Scientist: The target is an ArnR1-like winged helix-turn-helix domain-containing protein.

Target sequence: MMEEIDEIDLFLDSQVKTEKELMQEKCEKTYNAASSQTRRNIMRTVCFLGKRKVELLKETGLDEAALKFHTEILISADFLFQDEKGVYRLTELGLKVLPKL

Starting minibinder: PTLEELERRTEELFPEAQRKLAEEIRRVGGPPSPREIFLRNILGYLFELLAALREMIREGEYTEYDVRQINEFLNVFRDDVNN

This is the structural model for those sequences.
Amino acid sequence: MMEEIDEIDLFLDSQVKTEKELMQEKCEKTYNAASSQTRRNIMRTVCFLGKRKVELLKETGLDEAALKFHTEILISADFLFQDEKGVYRLTELGLKVLPKL
Amino acid sequence: PTLEELERRTEELFPEAQRKLAEEIRRVGGPPSPREIFLRNILGYLFELLAALREMIREGEYTEYDVRQINEFLNVFRDDVNN
Repeated sequence: MMEEIDEIDLFLDSQVKTEKELMQEKCEKTYNAASSQTRRNIMRTVCFLGKRKVELLKETGLDEAALKFHTEILISADFLFQDEKGVYRLTELGLKVLPKL
Repeated sequence: PTLEELERRTEELFPEAQRKLAEEIRRVGGPPSPREIFLRNILGYLFELLAALREMIREGEYTEYDVRQINEFLNVFRDDVNN
């Protein structure tokens, strides 16, 4: 992590996000998406082989509405995706976060 | 990559992660650091992965997506173990 320095907040015309600010937003989105025990459990369940919706419903014990709600959050955070056959899989970012859960 | 290559890479990464864990334990010399906890989690996933790969090789039941996903998994974890 780089040191936090705010000397440039005086830049009226240079409010373009820095690499540090973009990383902080990414970290916050990562934290928010992974803050739910339910979403952490979904990620652990999918893990390295992926899961179909039916398998996720069975293994997590969630109903369809809850699974849809949580998986959409994970997909929006770029932790999860569905492949062309509808199988849920972790993204590279999701795999990187997995051992921190 | 073949399933057998992925199995070999998993078998090689496991003791490497164990060594890094031992190094971290010695470095801290006290309560577990976040990196120690991280490495323990990686070891758990590698153990499960090795079992899954051996089952896939034995049964022959897997997809091309499974191979690609496991390859990605190993690349990510190798980088994490060495960083």

Every structure and effect on binding discussed here comes from computation rather than experiment.

What is the verdict on Q69D: tighter, looser or the same binding?

Colleague: Far looser, by prediction. Gln69, on the binder's third helix, hydrogen-bonds to the backbone of target Leu90 and rests against the target's Phe48 and Arg89. With aspartate, no reliable bound arrangement emerges. Its side chain is shorter and cannot donate a hydrogen bond, so it probably loses that backbone link.

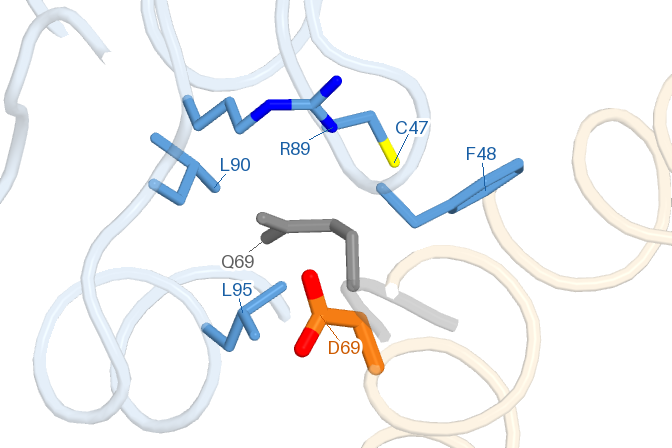
Q69D near target Phe48, Arg89 and Leu90, with the old side chain gray, the new one orange and target residues blue. Here and below, any dashes link polar atoms that lie close in one sampled model; the text goes by what most predictions agree on, which may be fewer bonds.

Scientist: If the binder carried A52I, would its binding get stronger?

Colleague: No, predicted binding stays about the same. Ala52, on the binder's second helix, touches target Phe48, whereas isoleucine meets target Leu49. Other contacts come and go, with no net advantage, so alanine stays.

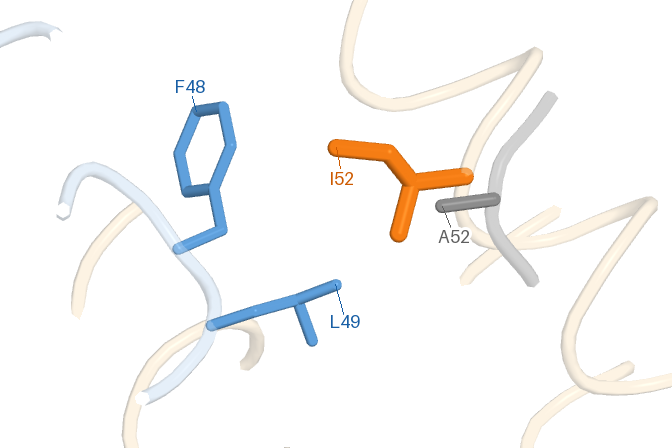
A52I beside target Phe48 and Leu49.

Scientist: Compare A52L with the starting design: which binds more tightly?

Colleague: Neither; they look equivalent in the predictions. Leucine reaches both Phe48 and Leu49 of the target, and binder Tyr45 also picks up Phe48. Extra hydrophobic contact here seems to add little, and the change is not kept.

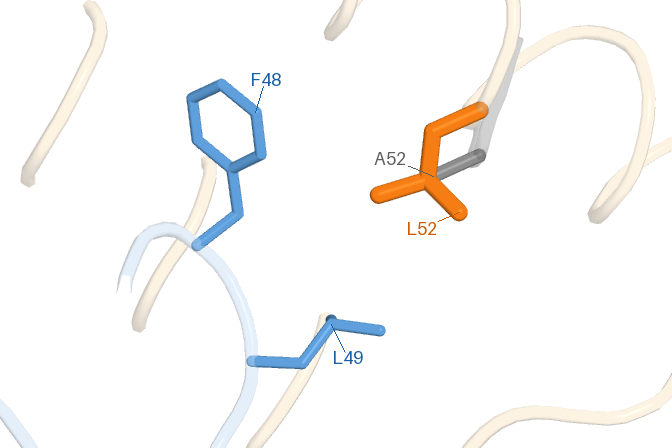
A52L beside target Phe48 and Leu49.

Scientist: Does Y65Q weaken or strengthen the binder's grip?

Colleague: It strengthens the predicted grip. Tyr65, on the binder's third helix, lies against target Glu84 and Arg89, hydrogen-bonding to the glutamate. Glutamine keeps only the Arg89 contact, so the contacts do not explain the gain. This becomes the best design so far.

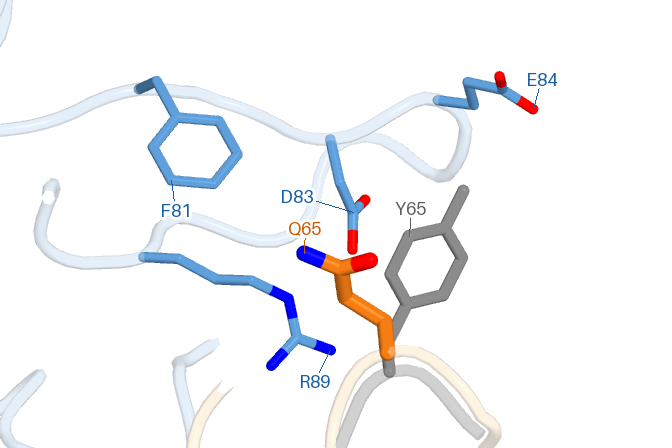
Y65Q near target Phe81, Asp83, Glu84 and Arg89.

Scientist: Does D66L undermine what that design already does well?

Colleague: Yes, predicted binding falls sharply. Asp66, on the binder's third helix, forms a salt bridge with target Arg89. Leucine cannot pair with that charge, and the variant has no convincing placement on the target. That leaves open whether the lost charge or leucine's shape is responsible.

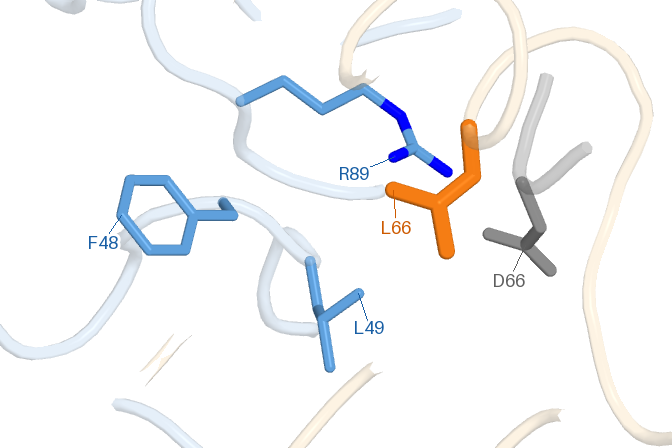
D66L near target Phe48, Leu49 and Arg89.

Scientist: Is Y45Q likely to hurt the interaction?

Colleague: Yes, it is predicted to hurt badly. From the binder's second helix, Tyr45 spans the target's Cys47, Leu98 and Pro99. With glutamine, the bound structure becomes uncertain. A smaller, polar side chain is probably a poor substitute for a ring covering this nonpolar patch.

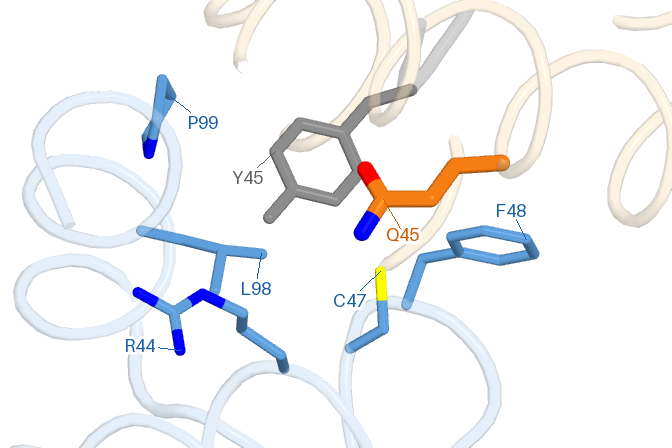
Y45Q near target Cys47, Leu98 and Pro99.

Scientist: And N41F: tighter, looser or the same?

Colleague: Much looser, as modelled. Asn41, on the binder's second helix, touches target Pro99 and hydrogen-bonds to its backbone. Phenylalanine yields no dependable complex, plausibly because its ring cannot make that bond and needs more room.

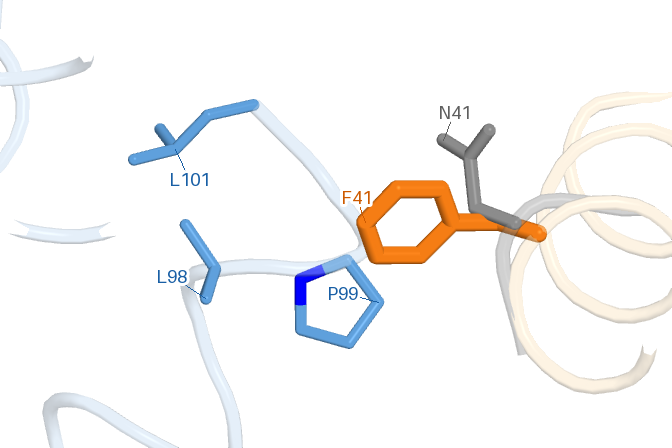
N41F near target Leu98, Pro99 and Leu101.

Scientist: If the binder carried N41I and D66I together, would binding get stronger?

Colleague: No, it is expected to weaken greatly. The isoleucines can supply neither the hydrogen bond to target Pro99 nor the salt bridge to target Arg89, and the binder cannot be placed with confidence. Because the changes come together, neither can be blamed individually.

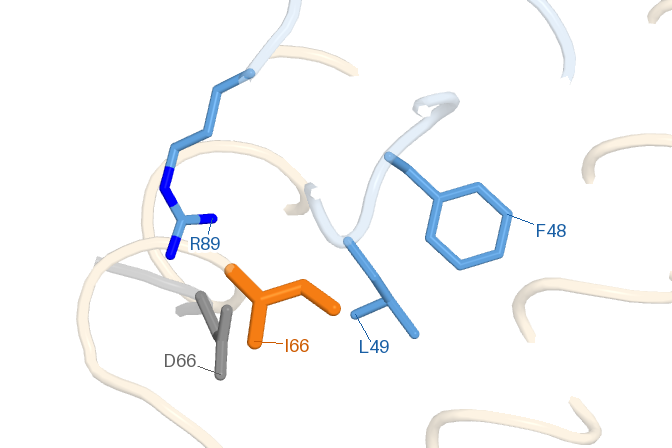
D66I near target Phe48, Leu49 and Arg89, with the variant laid onto the earlier design's pose.

Scientist: Which binds more tightly, the L49Y variant or the best design so far?

Colleague: The best design so far, by a wide predicted margin. The binder's own Leu49, on its second helix, sits against target Phe48. Tyrosine leaves the binding arrangement unresolved. Its rigid ring and polar hydroxyl may fit poorly where an aliphatic chain is accommodated.

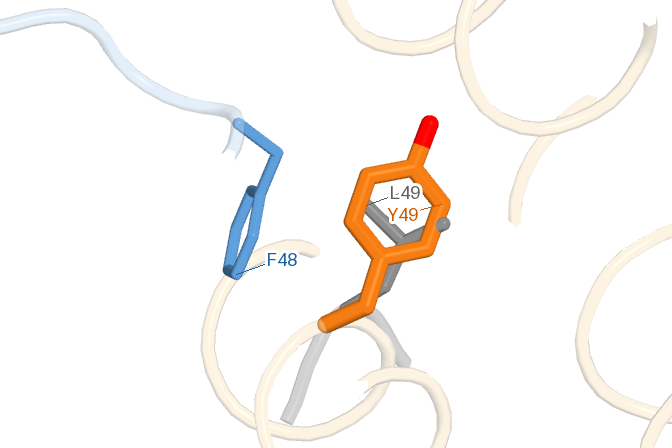
L49Y beside target Phe48.

Scientist: Does Y45W weaken or strengthen the grip?

Colleague: It weakens it, by prediction. Tryptophan still covers target Cys47, Leu98 and Pro99, but the binder's Phe38, Asn41 and Ala52 lose their packing against the target's Lys100, Pro99 and Phe48, respectively. Binder Val76 does gain target Leu95, yet the larger ring seems to disturb the surrounding fit. Tyrosine stays.

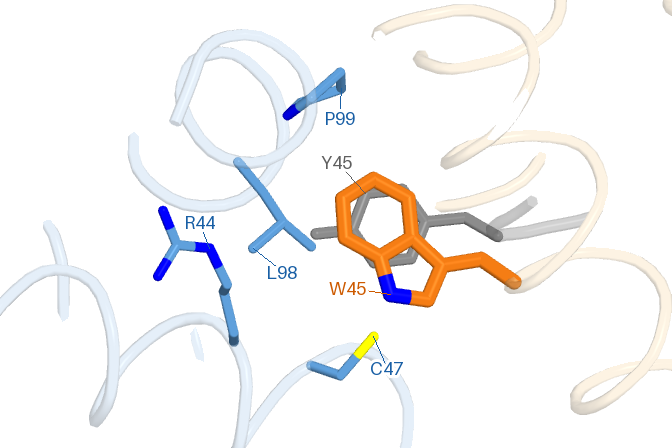
Y45W near target Cys47, Leu98 and Pro99.

Scientist: Does L49M undermine the best design so far?

Colleague: No, it builds on it, improving predicted binding. Like leucine, methionine contacts target Phe48. Binder Phe77 gains target Leu95 and Lys96, while binder Ala52 and Gln69 let go of Phe48. A flexible, unbranched chain may let the helices settle better than leucine or tyrosine does. L49M is carried forward with Y65Q.

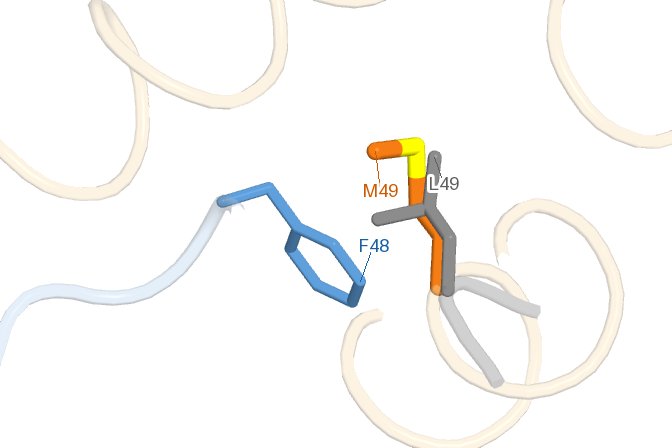
L49M beside target Phe48.

Scientist: Are E72I and F77L together likely to hurt the interaction?

Colleague: No, they are predicted to help a great deal. Both lie on the binder's third helix. Glu72 touches target Glu92 and Leu95, putting negative charges close together; isoleucine keeps those contacts without the charge. Binder Phe77 touches target Leu95, Lys96 and Pro99, whereas leucine only grazes Pro99. Nearby, binder Phe73 gains target Leu98.

Relief of repulsion is a plausible reason, but neither change is tried alone, so the credit belongs to the pair. Both join the best design so far.

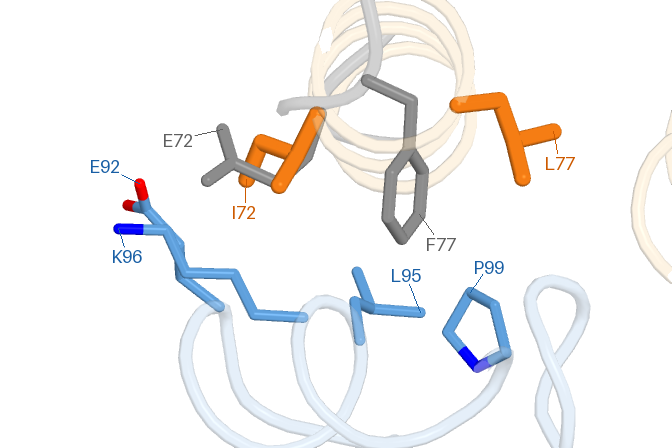
E72I and F77L near target Glu92, Leu95, Lys96 and Pro99.

Scientist: What is the verdict on Y45M with Q69F?

Colleague: Looser, in the predictions. Binder Met45 keeps target Leu98 and Pro99 but loses Cys47. Binder Phe69 keeps target Arg89 and gains Phe81, while giving up the hydrogen bond to the Leu90 backbone. Either loss could matter, and the pair is not kept.

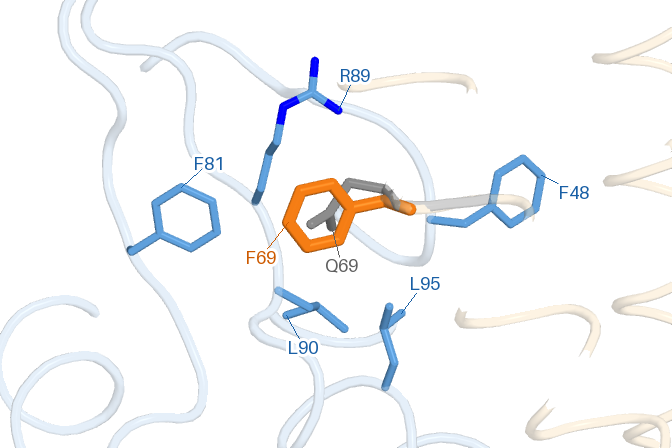
Q69F near target Phe81, Arg89 and Leu90.

Scientist: Would E48Y with A52M make binding stronger?

Colleague: No, computed binding stays about the same. On the binder's second helix, Glu48 touches target Phe48, and tyrosine extends that to target Cys47 and Leu49. Binder Met52 touches target Phe48 and Leu49, as alanine already does in this design. Added bulk here again brings no clear benefit, so neither change is retained.

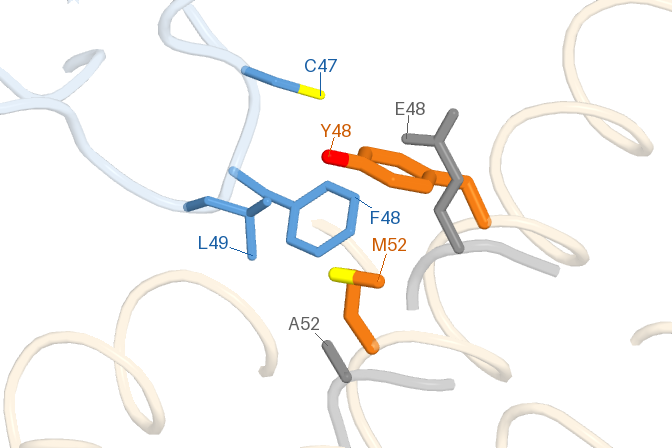
E48Y and A52M near target Cys47, Phe48 and Leu49.

Scientist: Compare D66Y with the best design so far: which binds more tightly?

Colleague: The best design so far; the variant's predicted binding is far weaker. Tyrosine gives up the salt bridge to target Arg89 and lies against target Leu49 instead. The bulky ring may fit too poorly to make up for the lost charge pairing.

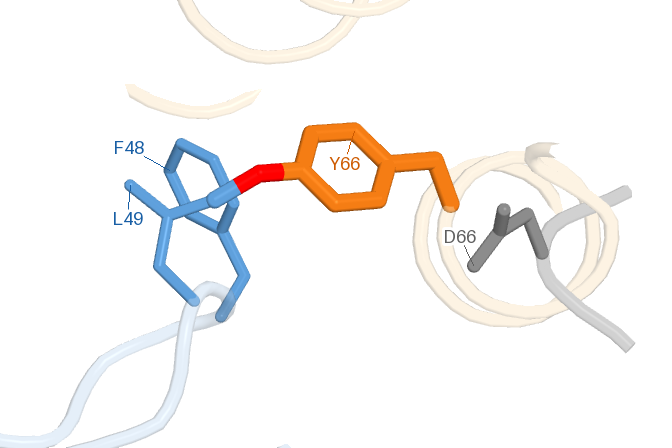
D66Y near target Phe48 and Leu49, with the old binder laid onto the new pose.

Scientist: Does D66M weaken or strengthen the grip?

Colleague: Neither; the modelled grip is essentially unchanged. Methionine only brushes target Arg89, so the salt bridge is not indispensable, and its loss alone cannot explain the other results here. Perhaps a flexible chain fits where branched or aromatic hydrophobic ones do not, although leucine and isoleucine appear in an earlier design. The binder keeps Asp66.

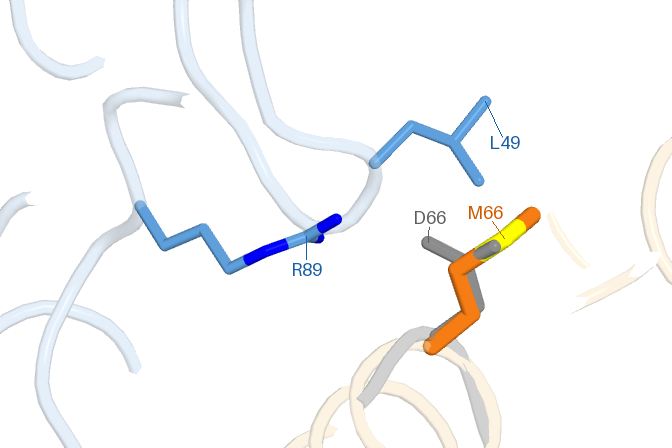
D66M near target Leu49 and Arg89.

Scientist: Does F38L undermine what the design does well?

Colleague: No, it keeps pace in predicted binding. Phe38, on the binder's second helix, rests on target Pro99 and Lys100. Leucine retains only Pro99, suggesting that the ring's reach to the lysine adds little. Phenylalanine stays.

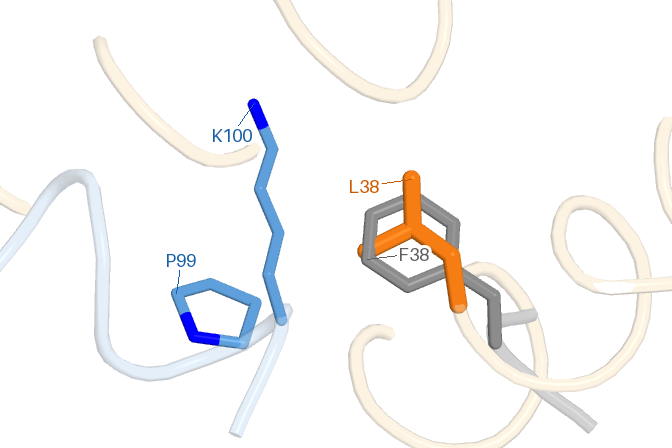
F38L beside target Pro99 and Lys100.

Scientist: Which design is best overall?

Colleague: The one carrying L49M, Y65Q, E72I and F77L. It is predicted to bind far better than the start, and its interface is modelled with confidence.

Final sequence: PTLEELERRTEELFPEAQRKLAEEIRRVGGPPSPREIFLRNILGYLFEMLAALREMIREGEYTEQDVRQINIFLNVLRDDVNN

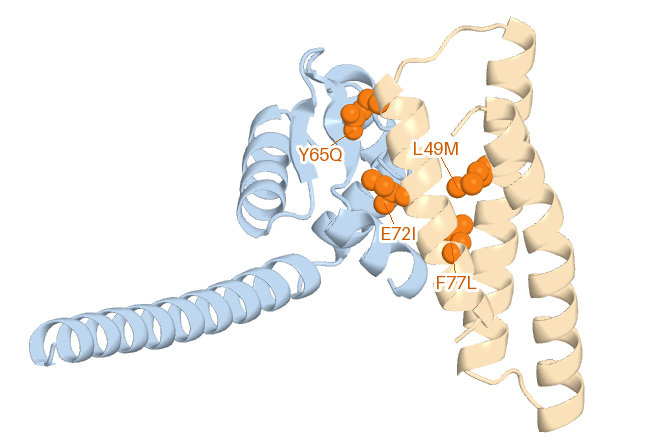
The final complex, with the target pale blue, the binder pale orange and side chains that differ from the start as orange spheres.

Scientist: What does this target want from a binder?

Colleague: The predictions favor hydrophobic cover over the target's Cys47, Phe48, Leu95, Leu98 and Pro99, with closely matched side chains. On the binder, that means tyrosine at 45 and flexible methionine at 49, alongside Ile70, Phe73 and Val76, which make contacts but are never varied. They also favor uncharged isoleucine at 72, facing target Glu92, in combination with leucine at 77.

Around that core, they favor amide side chains: binder Asn41 and Gln69 to hydrogen-bond to the target backbone at Pro99 and Leu90, and binder Gln65 against target Arg89. Binder Asp66 pairs with that arginine, though methionine does about as well.

They argue against phenylalanine at binder position 41, glutamine or tryptophan at 45, tyrosine at 49, leucine or tyrosine at 66, and aspartate at 69. Positions 38, 48 and 52 tolerate the changes tried, but enlarging 48 or 52 brings no clear predicted gain.